# Antibody Fv design against a Vibrio nigripulchritudo immunity-domain protein

Target, an Immunity MXAN-0049 protein domain-containing protein (possibly one domain of it): MYFELQEYYHRDVFFVYSESNTIDYIDALDGSIPGDTELSYEVDELDIKVSDYDLLPTLGLPLVSRRFLVQCQDLIGREIAVFPVTIQDKKGRKNRLFSAMFVLNSFECVDRERSVIKKKTYRTGTQILRITQLFLNTSCIGKASIFRVTESPNKTLVTEGFKNRCTGLKGFYFTEVDQ

Starting Fv: VH: QVQLVQSGAEVKKPGSSVKVSCKASGGPIKKLAISWVRQAPGQGLEWMGWILPLFSATNYAQKFQGRVIITADESSNTAYMELNSLKSEDTAVYYCAKVFALYNFDTDIINIRKLDIWGQGTMVTVSS VL: DIVLTQTPLSLPVSLGDQASISCRSSQSSVDSQGDSIFHWYLQKPGQSPKLLIYKASNRFSGVPDRFSGSGSGTDFTLKISRVEAEDLGVYFCSQTDSDGSTTFGAGTKLELK

Co-folded model of the target and the binder:
Amino acid sequence: MYFELQEYYHRDVFFVYSESNTIDYIDALDGSIPGDTELSYEVDELDIKVSDYDLLPTLGLPLVSRRFLVQCQDLIGREIAVFPVTIQDKKGRKNRLFSAMFVLNSFECVDRERSVIKKKTYRTGTQILRITQLFLNTSCIGKASIFRVTESPNKTLVTEGFKNRCTGLKGFYFTEVDQ
Amino acid sequence: QVQLVQSGAEVKKPGSSVKVSCKASGGPIKKLAISWVRQAPGQGLEWMGWILPLFSATNYAQKFQGRVIITADESSNTAYMELNSLKSEDTAVYYCAKVFALYNFDTDIINIRKLDIWGQGTMVTVSS
Amino acid sequence: DIVLTQTPLSLPVSLGDQASISCRSSQSSVDSQGDSIFHWYLQKPGQSPKLLIYKASNRFSGVPDRFSGSGSGTDFTLKISRVEAEDLGVYFCSQTDSDGSTTFGAGTKLELK
């Protein structure tokens, strides 16, 4: 049984991969990040509740707490890579208690016959195909607790075992994926 | 570091087309966002459009609507800008530039930002 | 349609002078997340434009600290604390709206008296 990993936050905001990074956004999402790189993220306001969370909503790699990393320590270097992060708000306040997580495994696991794919039209008339209902081809999924969908790289899937690791952590939301 | 190298100068007649190339090095073109900007002699800069090759997504300035086609070819690591139905006022230096872009297509967010690395420019002269 | 109005169009200076260039936008220059989408570029004679300042006030990599950007909303300023010979050229302000459409100002030519 597989679940889509999603974020929950008490405000409708994103922690945004900063333009100050020397690594481009698309390279960061692909994991093309030198091992000694510190990444920068931005948000409108670092409120007092931010440190209660273990997963933050991002435009970029997911941001995870130290509590999450302790619970997933056996996965570091094997299924996830982590990078130090500084979050800065518009008043110049900084938070260094989160890390960017890159999910190392990626599988071509979309059942193209059953999945619902729709056209998204942009103002220029350009059309992009989107998966609006995902059905999995589980025969293509290797051994992993957490992995990316190669056909849709913004989607991160997890096993039930991984979901259970996140019990008691804040900011995680899991949606069951059809098989 | 990414570098952008453009094709050589061209002389064209009114009514014809030009296709300017922009070859990337230091990274795959599919992982770049590319914008095209032109500059007529003695004039300022004029944005023409952008492409996100990974998604085959493009956006064109209204002025060039129906005349410009921006593409990218992964095998040659090259972006292209084709301008059709050329007029004398299309005489300009044409630049490609790398764009910083943020996106999440699951949430329909696309943010196009600064143009941080520019090609050397391609002079296109349209004369009878 | 966004219009960027640069002032002045020509700025004669002596080396070592302070310089100030203004840019006014016809529409607010922040995106839906409150981030500034306003930038400054320098084009030296015979060269392509180069990024100087992004998001109104952030110096791009390798840009000397004598360059500073400021402003918000519709009014933006680029300052050079001590003009050097390599600073001569045409300065363009730029604004990007929510669909990635980009507008440039007409340019300000920084030149020796």

The site includes a helical stretch (Y25, I26, D27, D30), loops bearing F14, V16, Y17, E19, L59 and K90, and the strands and turn from K120 to R130. Antibody residues carry H: or L: for the heavy or light chain, and target residues have no prefix. Numbering runs sequentially along each chain.

All structures and outcomes here come from computation, with nothing measured at the bench. Each variant is built on and compared with the incumbent, the best design up to that point.

## CDR-H3 at the helix

H:Y103S ranks worse than the starting design. Serine keeps the backbone hydrogen bond to Y25 but loses the ring's packing against Y25, I26 and L29. That bond alone apparently cannot stand in for the tyrosine.

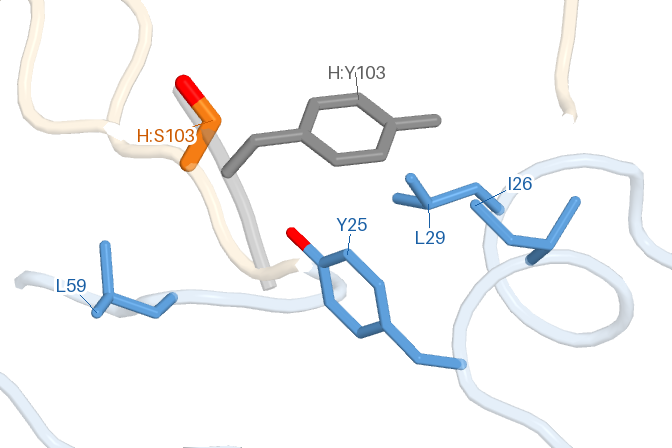
H:Y103S near Y25, I26, L29 and L59, with the old side chain in gray, the new one in orange and target residues in blue. Here and below, any dashes link polar atoms that lie close in one sampled model; the description keeps to bonds found in a majority of the models.

## CDR-H2 and neighboring loops

H:T58L/L:Q33L ranks far better and becomes the incumbent. H:L58 gives up threonine's hydrogen bonds to T126 and keeps a backbone bond to T124. L:L33 retains V16 and also reaches L59, a nonpolar pair that plausibly suits leucine more than glutamine. Elsewhere, H:F55 meets I26 and H:K31 pairs with D27, while H:Y103 loses its helix packing. This variant cannot divide the credit between its mutations.

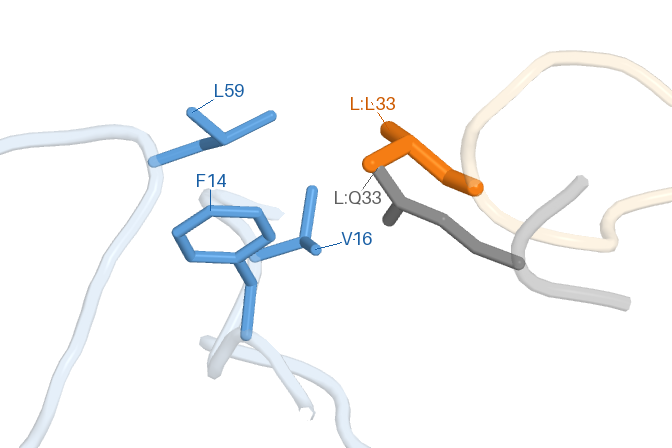
L:Q33L beside F14, V16 and L59.

H:L54F/H:S56G ranks worse. Phenylalanine extends the contact from I26 to L29, D30 and P153, and position 56 trades its backbone bond to T126 for one to L129. The pose shifts, parting H:F100 from Y17, so the added packing may come at the expense of fit elsewhere.

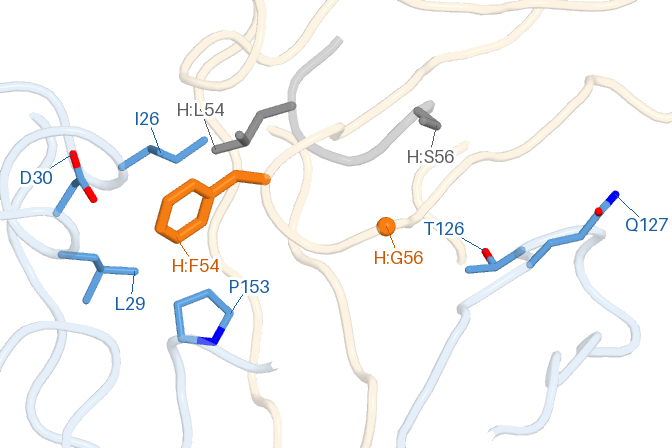
H:L54F/H:S56G with I26, L29, D30, T126, Q127 and P153.

With H:L58S/L:Y54K, the design ranks far worse. The backbone bond at position 58 moves from T124 to T126, and the lysine forms a salt bridge with E19 where tyrosine had packed. Losing either bulky side chain could be responsible, and the H:F55 contact with I26 also disappears.

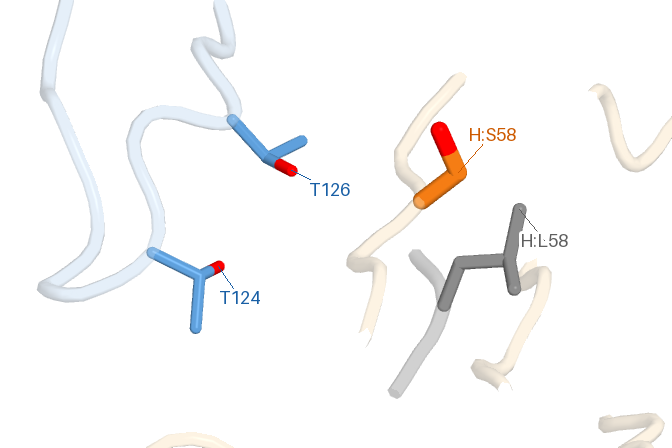
H:L58S next to T124 and T126.

H:K31R/H:L54W ranks about the same, so the incumbent stays. Arginine preserves the salt bridges to D27 and D30 and packs against both, while tryptophan reaches beyond I26 to D30 and P153. The pose shifts and the backbone bonds to T124 and T126 break, perhaps canceling what the larger side chains add.

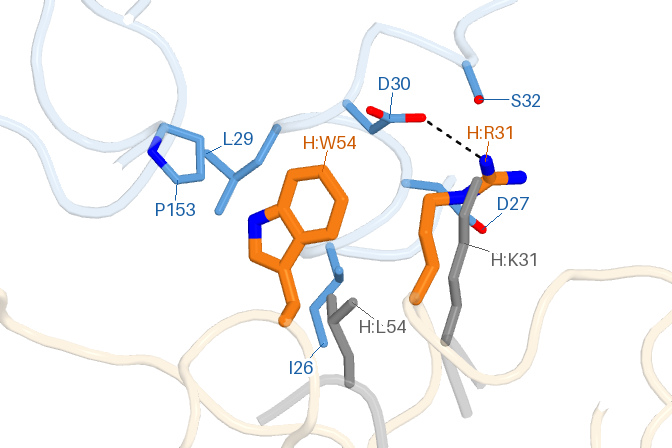
H:K31R/H:L54W among I26, D27, L29, D30, S32 and P153.

H:L58T/L:D97N ranks far worse. The restored threonine only grazes G125 and T126 in an altered pose, and H:K31 and H:F55 both leave I26. Neither residue at light-chain position 97 contacts the target consistently. Suspicion therefore falls on losing the leucine, though an indirect effect of L:D97N remains possible.

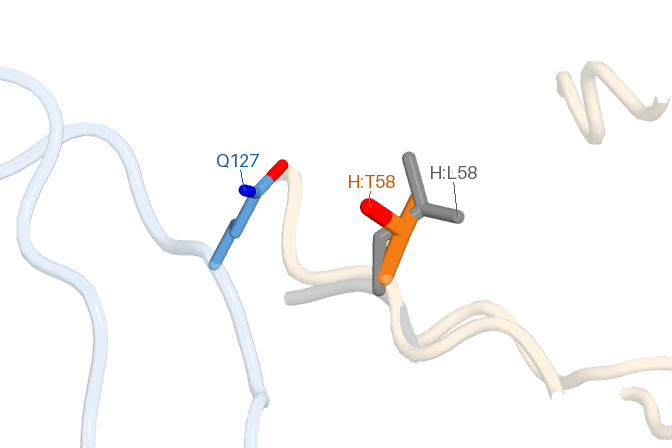
H:L58T near Q127, with the old binder superposed on the new pose.

## The heavy-chain loops and the light-chain flank

H:Y103F/H:D108E ranks worse, even though phenylalanine packs against Y25, I26 and L29. Aspartate had bridged both K120 and R130 and made a backbone bond to Y122, whereas the longer glutamate keeps only the K120 bridge. This basic patch may need the shorter acid, but the lost tyrosine hydroxyl could also matter.

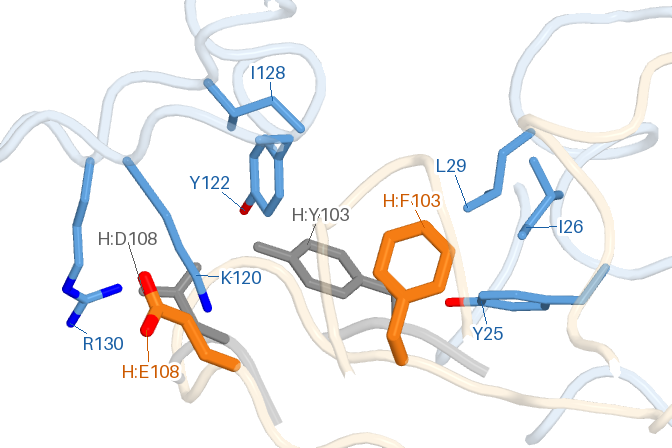
H:Y103F/H:D108E with Y25, I26, L29, K120, Y122, I128 and R130.

The pair H:F55E/H:N59T ranks far worse. Glutamate finds no lasting partner where phenylalanine had covered I26. Threonine stays against T124 and adds a hydrogen bond to T126. The likelier culprit is the acid, which replaces a hydrophobic contact on a helix already carrying D27 and D30.

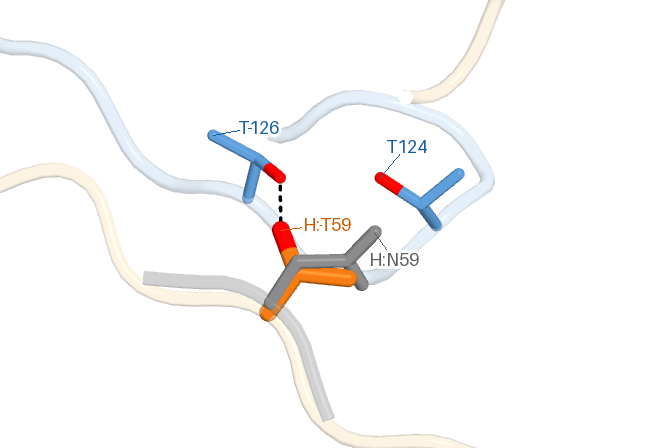
H:N59T beside T124 and T126, with the old binder overlaid on the new pose.

H:F100Y/L:Y54K ranks worse. Position 100 keeps E19 but loses Y17, the lysine again swaps packing on E19 for a salt bridge, and the pose moves. Both variants containing L:Y54K fall behind, which hints that a ring serves here better than another positive charge, although neither isolates it.

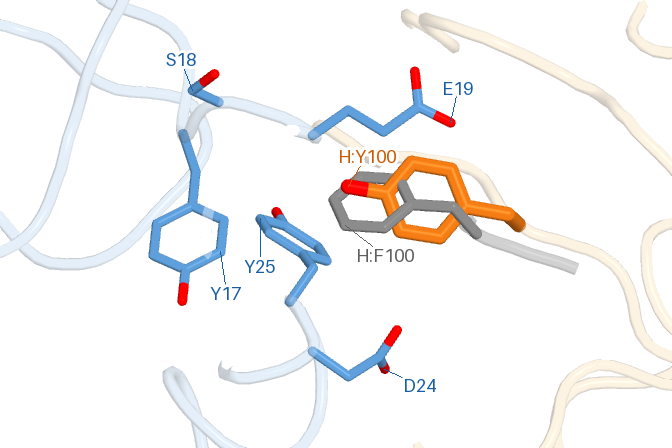
H:F100Y with Y17, S18, E19, D24 and Y25.

## CDR-H2, CDR-L1 and the CDR-H3 tip

On its own, H:L58Q ranks worse. The backbone bond to T124 survives, while H:F105 leaves L29 and L:D99 loses its salt bridge to R123. Together with the serine and threonine variants, this suggests that a nonpolar side chain helps seat the loop, in a way the direct contacts do not explain.

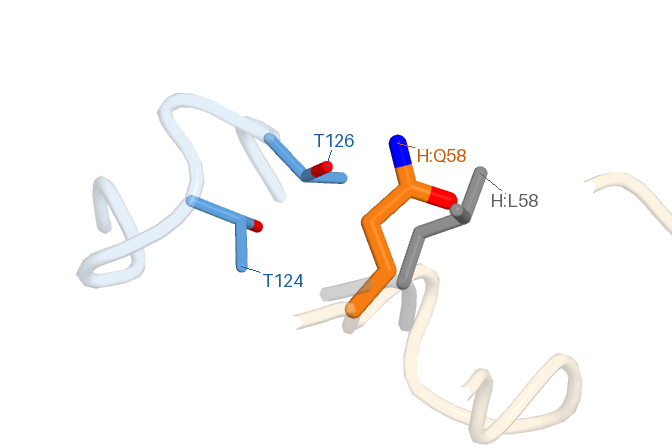
H:L58Q beside T124 and T126.

H:A57K/L:L33Q ranks far worse. Lysine packs against Y122, where alanine had only brushed T126. The restored glutamine keeps V16 and gains hydrogen bonds involving F14 and K90, but lets go of L59. Those polar contacts may be poor compensation for the hydrophobic one.

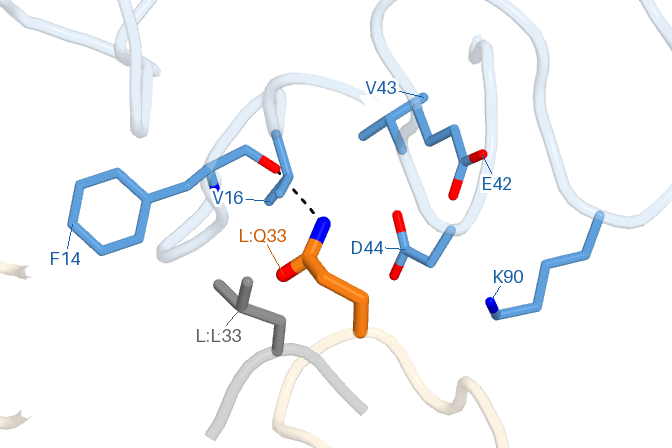
L:L33Q with F14, V16, E42, V43, D44 and K90, the old binder placed on the new pose.

H:D106L ranks worse. Aspartate had only faint contact with K120 and N154, and leucine packs against F14 instead. The pose shifts, separating H:K31 from D27 and H:F55 from I26, so the new contact seems to draw the binder into a less favorable position.

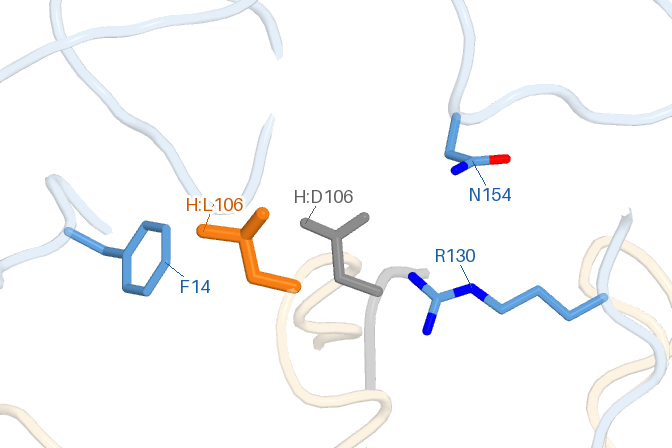
H:D106L near F14, R130 and N154.

H:A57K alone ranks better and takes over as the incumbent. The lysine's own contacts do not explain this, since it moves from alanine's light touch on T126 to a place near the like-charged K119. The benefit may come from the changed pose, in which H:F100 reaches S18 and the H:F105 backbone bonds to R130. The result also points to L:L33Q as the liability in the earlier pair.

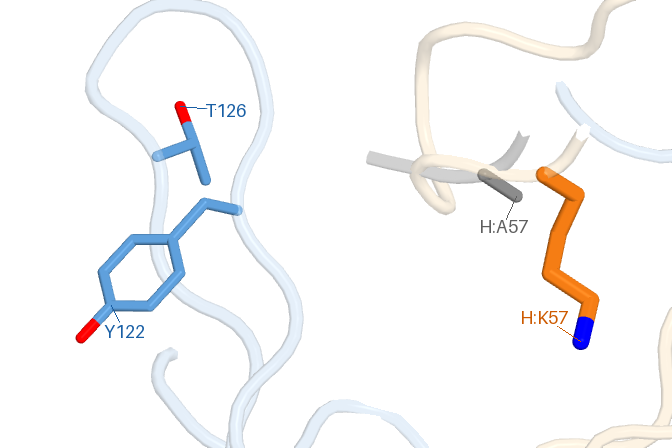
H:A57K with Y122 and T126.

H:F105K/H:D106Q ranks worse than this new incumbent. Phenylalanine's packing against I128, P153 and N154 and its backbone bond to R130 give way to a salt bridge with E7. Glutamine exchanges aspartate's hydrogen bond to N154 for contact with F14. As with H:D106L, turning toward F14 accompanies a shifted pose, though losing the ring may matter as much.

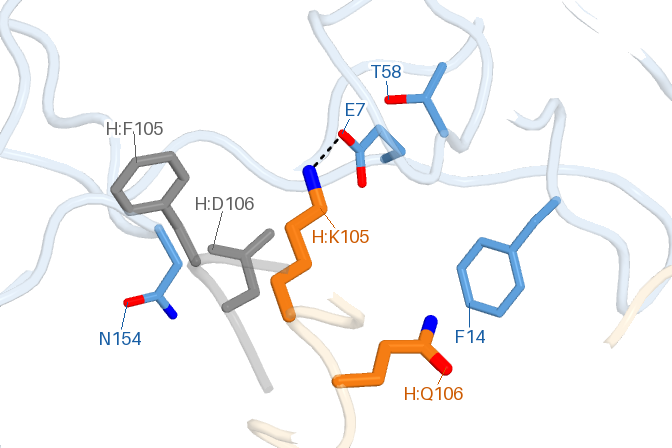
H:F105K/H:D106Q with target residues E7, F14, T58 and N154, the old binder laid over the new pose.

H:S56G/L:G100N ranks better and is carried forward. Glycine gives up serine's hydrogen bond to the Y122 backbone and lies loosely along the turn, while H:I51 and H:L58 now pack against T124. Light-chain position 100 has no persistent contact before or after. Glycine may let CDR-H2 settle closer, but it is not isolated here, and it ranks worse in its earlier pairing with H:L54F.

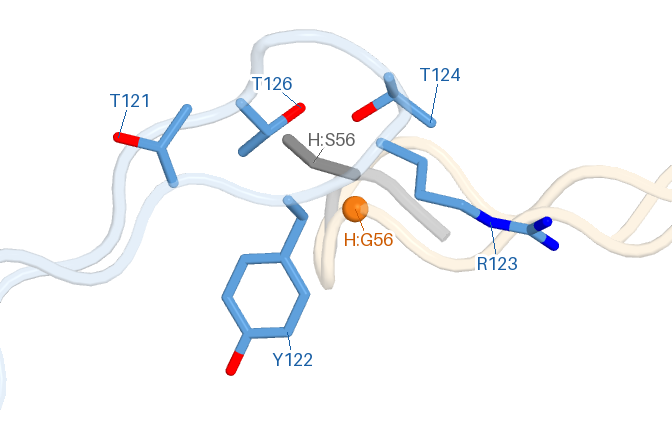
H:S56G along T121, Y122, R123, T124 and T126.

## The assembled interface

The best design overall carries H:S56G/H:A57K/H:T58L/L:Q33L/L:G100N. It ranks far better than the start, and its interface is predicted with confidence.

Final Fv: VH: QVQLVQSGAEVKKPGSSVKVSCKASGGPIKKLAISWVRQAPGQGLEWMGWILPLFGKLNYAQKFQGRVIITADESSNTAYMELNSLKSEDTAVYYCAKVFALYNFDTDIINIRKLDIWGQGTMVTVSS VL: DIVLTQTPLSLPVSLGDQASISCRSSQSSVDSLGDSIFHWYLQKPGQSPKLLIYKASNRFSGVPDRFSGSGSGTDFTLKISRVEAEDLGVYFCSQTDSDNSTTFGAGTKLELK

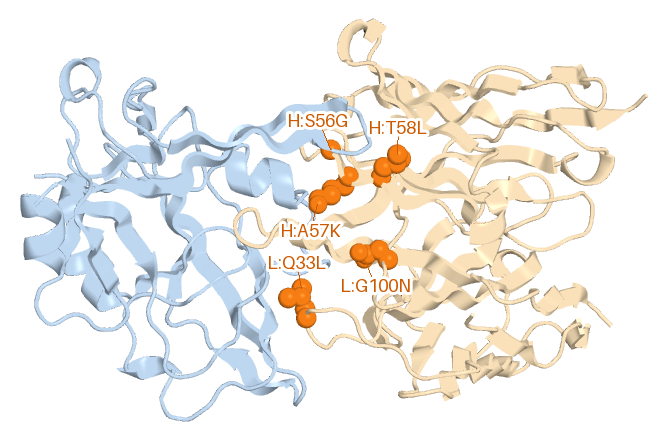
The final complex, with the target in pale blue, the binder in pale orange and side chains that differ from the start as orange spheres.

## What the target wants

The predictions favor hydrophobic cover on exposed nonpolar residues. H:L52, H:L54 and H:F55 surround I26, L:L33 spans V16 and L59, and H:L58 rests against T124. The leucines at heavy-chain position 58 and light-chain position 33 have the clearest support. Aromatic rings are retained at H:F100 and L:Y54 around E19, H:Y103 by Y25, and H:F105 against I128.

Around these, the favored models match charges. H:K31 meets D27 and D30, H:K98 meets D24, H:R113 meets E19, and L:D35 and L:K55 pair with K90 and E42. The short acids H:D108 and H:D106 serve K120/R130 and N154, respectively. Lysine is preferred to alanine at heavy-chain position 57, probably for an indirect reason.

The predictions discourage trading hydrophobic contacts for isolated salt bridges or hydrogen bonds, placing an acid against I26, and steering the CDR-H3 tip toward F14. Enlarging H:L54 brings no gain in the combinations tried. A new contact is best judged by what happens to the whole pose.